Nanobody substitutions against a Caldilinea carrier domain-containing protein

The target was a carrier domain-containing protein from Caldilinea, possibly a single domain of it.

Target sequence: MQTTTVKLDRDTVVQVILAALRDVLESQGVEELPALDETTRLIGRSAVLDSMGLVTLIVEVEQRLEADYDLVVVLADDRAMSQTRSPFLSVATLADYVMQLAAEQV

Starting nanobody, numbered sequentially along the chain: QVQLQESGGGLVQPGGSLRLSCAASGSGVEDAFMGWYRQAPGKQREPVAISDSDGSTYYAEPVKGRFTISRDNAQNKVYLQMNSLKPEDTAVYYCWLFNLEYFFQSWGQGTQVTVSS

Here is the predicted structure of the unmutated complex.
Amino acid sequence: MQTTTVKLDRDTVVQVILAALRDVLESQGVEELPALDETTRLIGRSAVLDSMGLVTLIVEVEQRLEADYDLVVVLADDRAMSQTRSPFLSVATLADYVMQLAAEQV
Amino acid sequence: QVQLQESGGGLVQPGGSLRLSCAASGSGVEDAFMGWYRQAPGKQREPVAISDSDGSTYYAEPVKGRFTISRDNAQNKVYLQMNSLKPEDTAVYYCWLFNLEYFFQSWGQGTQVTVSS
């Protein structure tokens, strides 16, 4: 069975999310981007995104993972809302959720 | 869930205008984000314009000032007025809906827009 030779690890997922996040913030007109790393918050009082930005980020991450790594994950699913801890708290928790979903597809 | 049906695509000359329409039906439409993404051949699908139910809007940089999104909440429709069209606007345009409360999204089948002499 032919499989992709591109390996998806957590660090790569973090970089995909950070790249998407930077692009979303720039497209919303943010000229001075805050420092972005895996601890960056995505929801709550300290979040770098509003609701429009979060929704846009989710779609962008799904699209980049499929386009660049042939990985189809559904982040926009009610399963995310039933987690004890929201996968959208930070870049790190979102990356962990992507890794969880990827592992389940094998 | 939600069904989305686009209309209004077609062939148009550079500098021309086109209006896309999208009708949404199903549960969770009235409080959802609605909008338009596009995909050109060989490229990733990208956001074009998005409307929140409260009237907030987002436009991608390449279309600011040329495209206008509008929304008819009574009929659950969203429109994209595309003015000053350029060949680089050629793409399949997809209506899109995202309900953040129930955390789901839906896509239309797409409508082709071709800008060519």
């Amino acid at each position: 069975m032919q499989t992709t030779t591109v390996k998806l690890d957590r660090d790569t997922v973090v970089q995909v999310i950070l790249a998407a996040l930077r692009d979303v913030l720039e497209s919303q007109g943010v000229e001075e981007l805050p420092a972005l790393d895996e601890t960056t918050r995505l929801i709550g009082r300290s979040a770098v995104l509003d609701s429009m930005g979060l929704v846009t980020l989710i779609v962008e991450v799904e699209q980049r993972l499929e386009a660049d790594y042939d990985l189809v994950v559904v982040l926009a699913d009610d399963r995310a809302m039933s987690q004890t801890r929201s996968p959208f708290l930070s870049v790190a928790t979102l990356a962990d959720y992507v890794m969880q979903l990827a592992a389940e597809q094998v | 869930q939600v069904q989305l049906q686009e209309s209004g695509g077609g062939l148009v000359q550079p500098g021309g205008s086109l209006r896309l329409s999208c009708a949404a039906s199903g549960s969770g439409v009235e409080d959802a984000f609605m909008g338009w993404y596009r995909q050109a051949p060989g490229k990733q699908r990208e956001p074009v314009a998005i409307s929140d139910s409260d009237g907030s809007t987002y436009y991608a940089e390449p279309v600011k000032g040329r495209f206008t999104i509008s929304r008819d909440n009574a009929q659950n429709k969203v429109y994209l007025q595309m003015n000053s069209l350029k060949p680089e606007d050629t793409a399949v345009y997809y209506c899109w809906l995202f309900n953040l409360e129930y955390f789901f999204q839906s896509w239309g089948q797409g409508t082709q827009v071709t800008v060519s002499s």

All structures and outcomes here were computed rather than measured, so real binding may differ.

The first design changed binder Phe103 to Leu in CDR3, and it came out ahead in the prediction, becoming the running best. Phenylalanine had touched target Ile58, Leu75, Ala76, Asp77, Ala80, Met81 and Phe88. Leucine kept the packing on Met81 and Phe88 and the backbone hydrogen bonds to target Asp77 and Asp78, while binder Gln44 gained contact with target Gln63. The smaller hydrophobic side chain may have let the loop settle more comfortably.

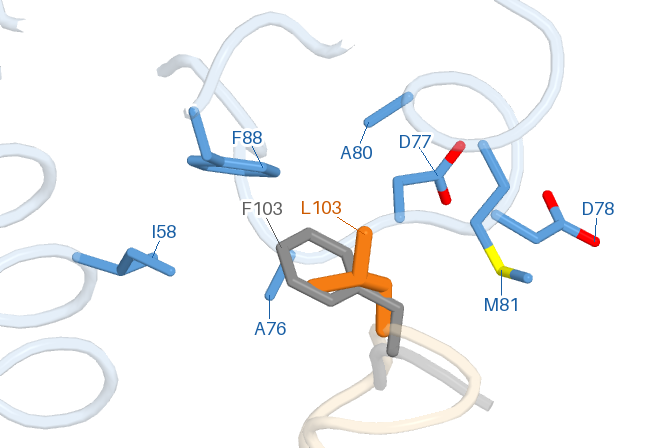
Binder Phe103 to Leu, with the old side chain in gray, the new one in orange and target residues, including Asp77, Met81 and Phe88, in blue. Throughout, dashed lines are the polar contacts of just the one model drawn; the text counts only contacts that most of the models share.

Binder Glu101 to Arg, also in CDR3, was predicted to strengthen binding and was carried forward. Both side chains only grazed target Met81, so direct contacts did not explain the gain. Exchanging a negative charge for a positive one may have suited a loop lying near the target's acidic Asp77 and Asp78.

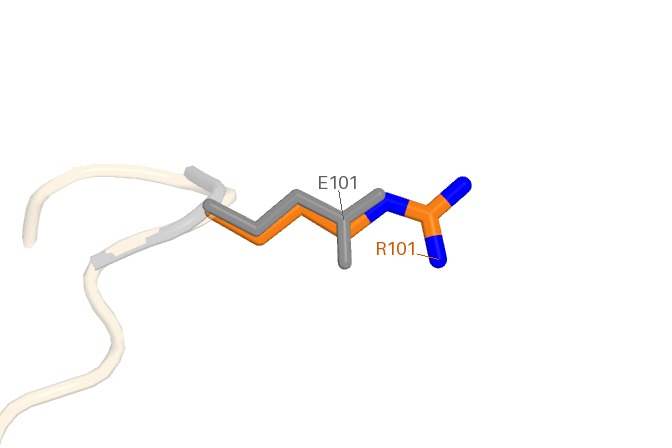
Binder Glu101 to Arg, with no target residue near enough to be drawn.

The next design combined binder Ser53 to Asp in CDR2 with Tyr102 to Arg and Leu103 to Phe in CDR3. It came out behind the running best in the prediction. Position 53 had no lasting target contact either way, and position 102 still only brushed target Asp78 and Met81. Phe103 added packing on target Ile58, Ala76 and Ala80. Undoing the earlier leucine substitution was a plausible cause, but this design did not separate the three changes.

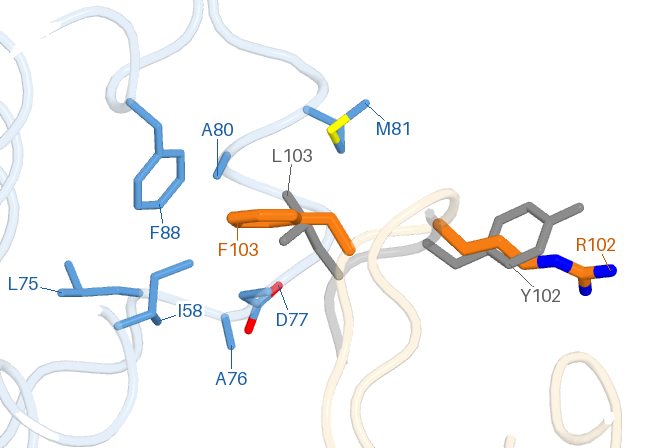
Binder Leu103 to Phe and Tyr102 to Arg, shown with target residues including Ile58, Met81 and Phe88.

Changing binder Ile50 to Tyr in CDR2 was predicted to weaken binding greatly. Isoleucine had rested against target Met52, whereas tyrosine also reached target Val55 and Val59 and hydrogen-bonded to Thr56. Elsewhere, binder Leu103 picked up target Ala80, and binder Phe98 lost target Val59. The long aromatic side chain may have wedged against the target helix, making its own contacts at the expense of the surrounding fit.

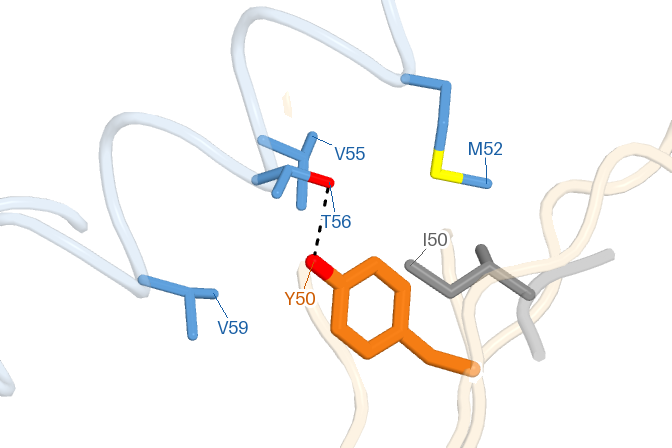
Binder Ile50 to Tyr beside target Met52, Val55, Thr56 and Val59.

Binder Leu103 to Phe, made alone, came out behind in the prediction. The ring spread onto target Ile58, Ala76, Asp77 and Ala80, but the backbone hydrogen bonds to target Asp77 and Asp78 disappeared, as did the contact of binder Phe98 with target Val59. Touching more of the target at this position did not make a better design, and leucine stayed.

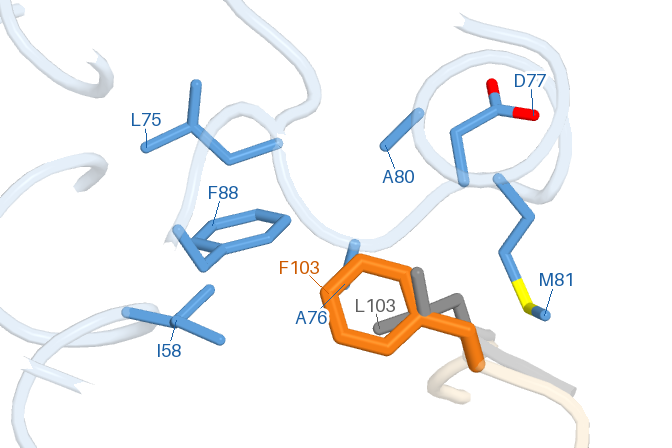
Binder Leu103 to Phe among target Ile58, Ala76, Asp77, Ala80, Met81 and Phe88.

With binder Ile50 to Leu, predicted binding was essentially unchanged, and the running best kept isoleucine. Both residues lay against target Met52. They share the same size and hydrophobic character and differ in where they branch, a difference that the flexible methionine could probably accommodate.

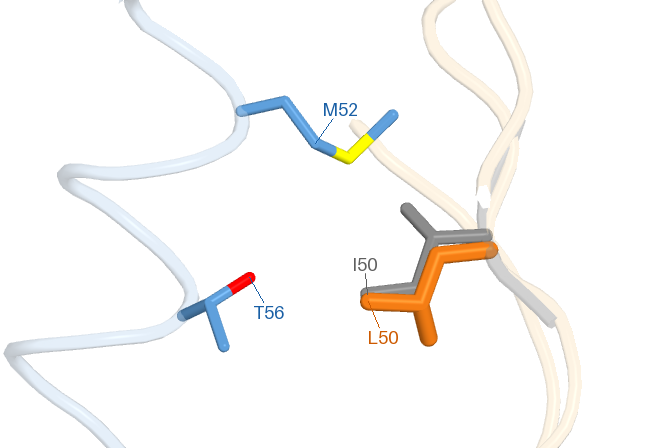
Binder Ile50 to Leu next to target Met52 and Thr56.

Binder Ile50 to Leu was then combined with Thr57 to Leu in CDR2 and Tyr102 to Arg in CDR3. This design came out ahead in the prediction, and all three substitutions entered the running best. The contacts offered no explanation: position 50 still sat against target Met52, position 57 still skimmed it, and position 102 stayed at the fringe of target Asp78 and Met81. Since Leu50 alone had been neutral, the gain probably involved the other changes or the combination. More hydrophobic surface near Met52 and a positive charge near Asp78 were both possible reasons.

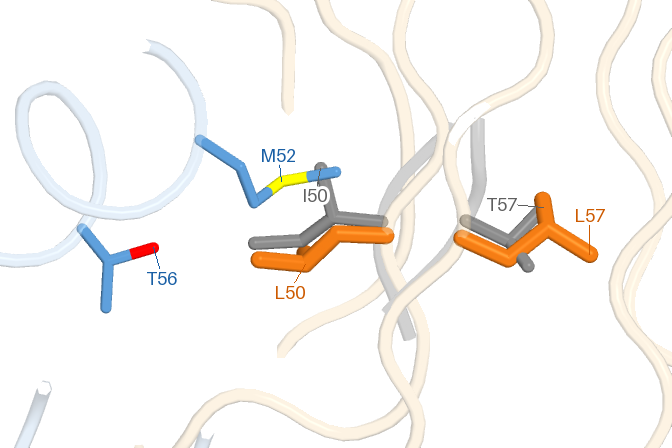
Binder Ile50 to Leu and Thr57 to Leu, shown with target Met52 and Thr56.

Substituting binder Leu103 to Lys put the design far behind the running best in the prediction. Lysine still contacted target Met81 and Phe88 and added Ala80, but it lost the backbone hydrogen bond to target Asp78. Binder Phe98 also came away from target Val59, and binder Gln105 from target Ala76. A charged group is costly to remove from water, which likely made lysine a poor match for this largely hydrophobic site despite the aspartates nearby.

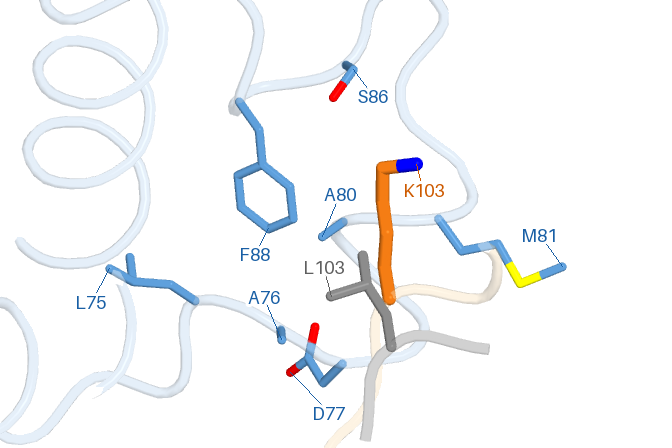
Binder Leu103 to Lys among target residues including Asp77, Ala80, Met81 and Phe88.

Binder Leu103 to Phe, repeated on the updated running best, was predicted to weaken binding. The ring again reached target Ile58, Ala76 and Ala80, and binder Phe98 again lost target Val59. This time the backbone hydrogen bonds survived, so their loss could not be the general reason that phenylalanine trailed leucine. Its bulk may instead have disturbed how the rest of CDR3 sat on the helix.

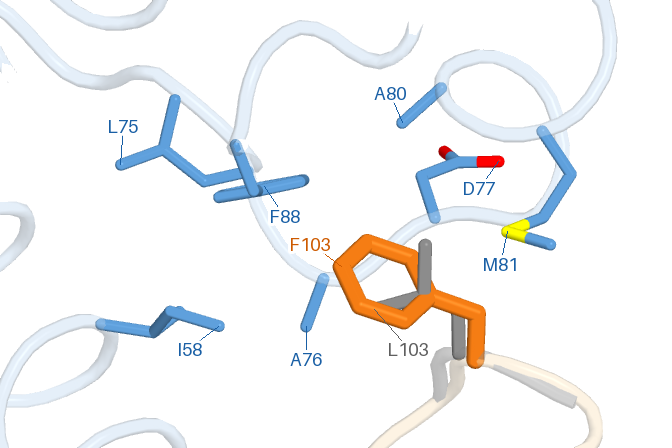
Binder Leu103 to Phe, shown with target Ile58, Ala76, Ala80, Met81 and Phe88.

In CDR2, binder Asp52 to Phe came out far behind in the prediction. Aspartate had made only glancing contact with target Met52, and phenylalanine packed against it, while binder Gln44 lost its contact with target Gln63. An aromatic ring is usually a good partner for methionine, so the local contacts did not account for so large a drop. The ring may have altered the seating of the binder, or the aspartate may have supported the shape of its loop.

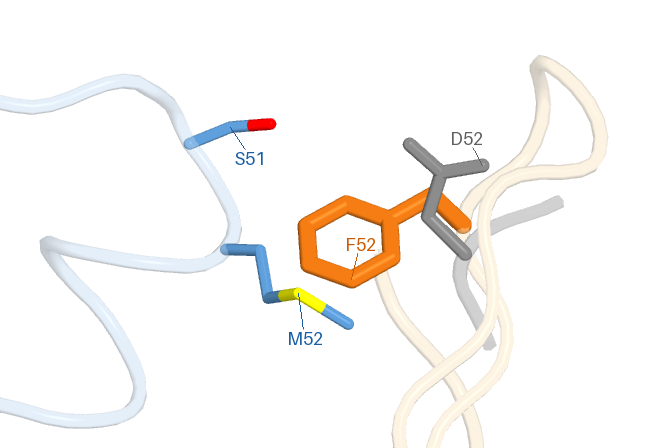
Binder Asp52 to Phe beside target Ser51 and Met52.

Binder Trp96 to Met, at the base of CDR3, was predicted to weaken binding. Tryptophan had covered target Val55 and Val59, whereas methionine scarcely reached Val55. Binder Gln44 and Gln105 also lost their packing on target Gln63 and Ala76, respectively, and binder Leu103 lost its backbone hydrogen bond to target Asp78. The broad, rigid ring probably provided a platform for the helix that a slender side chain could not replace.

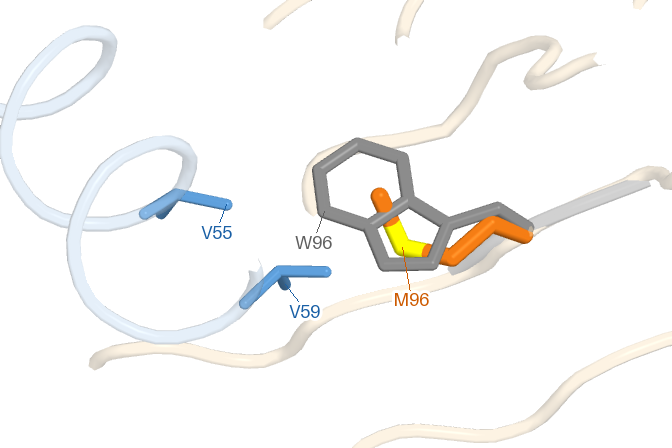
Binder Trp96 to Met facing target Val55 and Val59.

Another design made binder Phe33 to Asp in CDR1, Ser51 to Asn in CDR2 and Leu103 to Met in CDR3 together. It fell far behind the running best in the prediction. Phe33 had pressed against target Ser51, Met52 and Val55, and aspartate kept none of these contacts. Binder position 51 lost its faint touch on target Met52, while Met103 retained target Met81 and Phe88 but lost the backbone hydrogen bond to Asp78. Replacing the aromatic ring with a charge was a likely contributor, although no substitution was isolated.

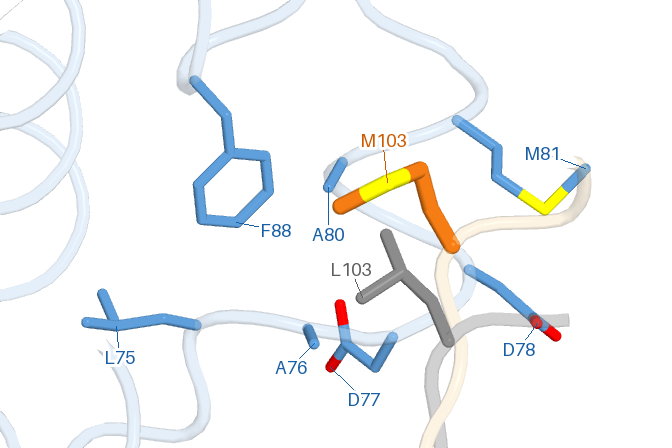
Binder Leu103 to Met among target residues including Asp77, Asp78, Met81 and Phe88.

Binder Arg101 to Lys came out level in the prediction, so arginine was retained. Each had only marginal contact with target Met81. The tie was consistent with the earlier gain at this position having come from charge rather than from a particular arginine contact.

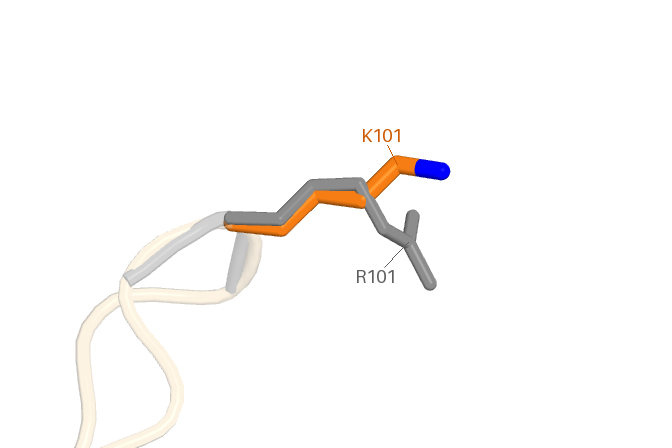
Binder Arg101 to Lys, with no target residue close enough to appear.

Changing binder Gln105 to Tyr in CDR3 left predicted binding about the same, and glutamine stayed. Tyrosine preserved the hydrogen bond to target Glu62 and the contact with Ala76, and added packing on target Val59 and Glu62. Binder Leu103 gained target Ala76 but lost its backbone hydrogen bond to Asp78. The gains and losses may have cancelled, with either polar side chain able to serve the glutamate.

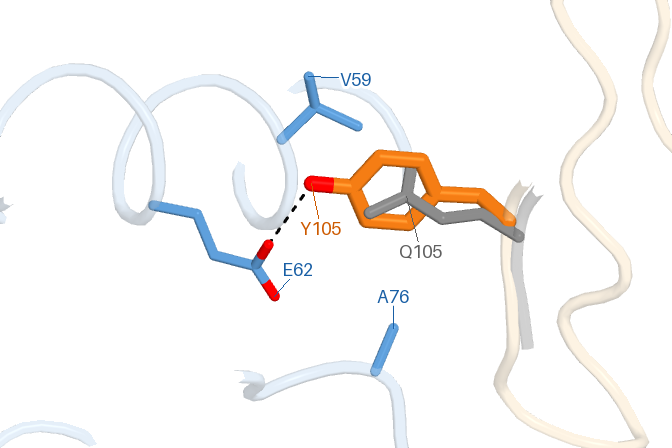
Binder Gln105 to Tyr beside target Val59, Glu62 and Ala76.

Together, binder Ser56 to Leu in CDR2 and Arg102 to Tyr and Leu103 to Ile in CDR3 were predicted to weaken binding. Leu56 lightly touched target Asp50 as well as Met52, and position 102 remained peripheral to target Asp78 and Met81. Ile103 kept leucine's contacts and backbone hydrogen bonds and added target Ala76. The contacts therefore did not explain the decline. The lost positive charge or isoleucine's branching near the backbone may have mattered, but neither was tested alone.

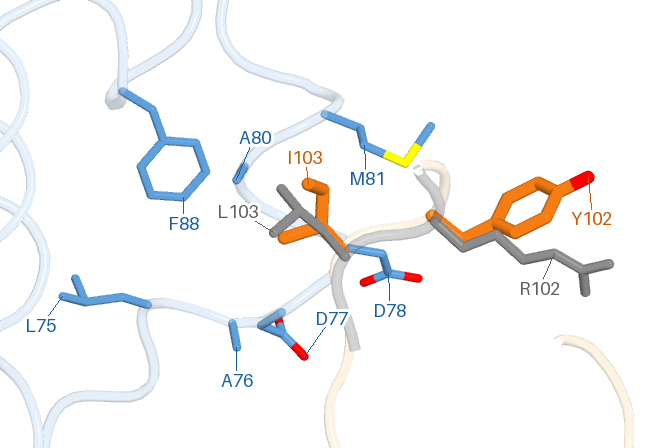
Binder Leu103 to Ile and Arg102 to Tyr, shown with target Ala76, Asp77, Asp78, Met81 and Phe88.

Binder Phe33 to Trp in CDR1 was predicted to weaken binding sharply. Tryptophan kept target Ser51 and Val55 but traded Met52 for Leu54, and the nanobody shifted on the target. Binder Tyr37 gained a hydrogen bond to the backbone of target Val55, and binder Pro47 and Leu50 met target Met52 and Ser51, respectively. However, binder Phe98 lost target Val59, and binder Leu100 lost target Leu54 and Val55. The larger ring apparently could not fit without loosening the hold of CDR3 on the helix.

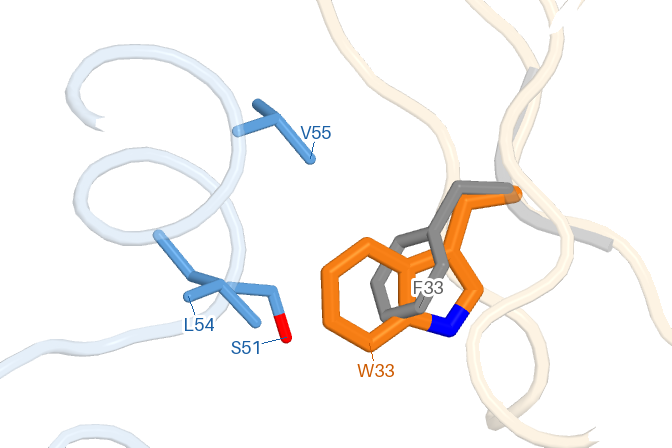
Binder Phe33 to Trp near target Ser51, Leu54 and Val55, with the old binder laid onto the new pose.

The best design overall carried binder Ile50 to Leu, Thr57 to Leu, Glu101 to Arg, Tyr102 to Arg and Phe103 to Leu. It came out far ahead of the starting nanobody in the prediction, and its interface was modelled with confidence.

Final nanobody sequence: QVQLQESGGGLVQPGGSLRLSCAASGSGVEDAFMGWYRQAPGKQREPVALSDSDGSLYYAEPVKGRFTISRDNAQNKVYLQMNSLKPEDTAVYYCWLFNLRRLFQSWGQGTQVTVSS

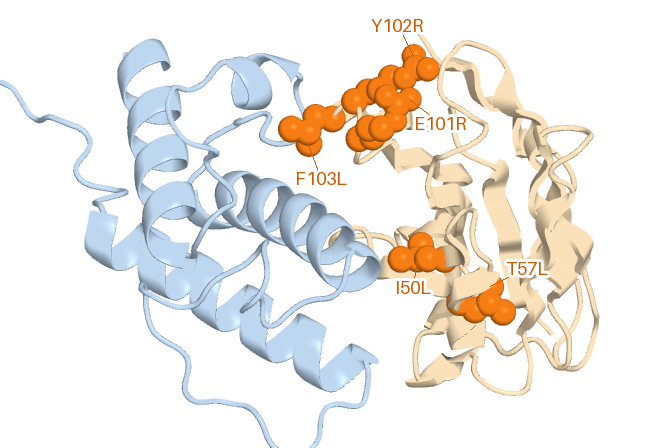
The whole final complex, with the target in pale blue, the binder in pale orange and the side chains that differ from the start as orange spheres.

The predictions favored a closely fitted hydrophobic face against the target helix running through Met52, Val55 and Val59. Binder Phe33, Tyr37, Leu50, Tyr58, Trp96, Phe98, Leu100 and Trp107 supplied it. Among the residues tried, phenylalanine suited position 33, leucine or isoleucine position 50, and tryptophan position 96. Farther along the helix, binder Gln44 and Arg45 hydrogen-bonded to target Gln63, and either glutamine or tyrosine at binder position 105 could bond to target Glu62.

At the patch around target Met81 and Phe88, the predictions preferred leucine at binder position 103, with its backbone paired to target Asp77 and Asp78. They also favored a positive side chain at binder position 101 and possibly at 102, although Arg102, like Leu57, was only assessed in combination. The changes to avoid were extra aromatic bulk at binder positions 33, 50, 52 and 103, a thinner side chain at 96, and a charge at 103 or probably at 33. On this target, added contacts were a poor guide when they came at the expense of packing elsewhere.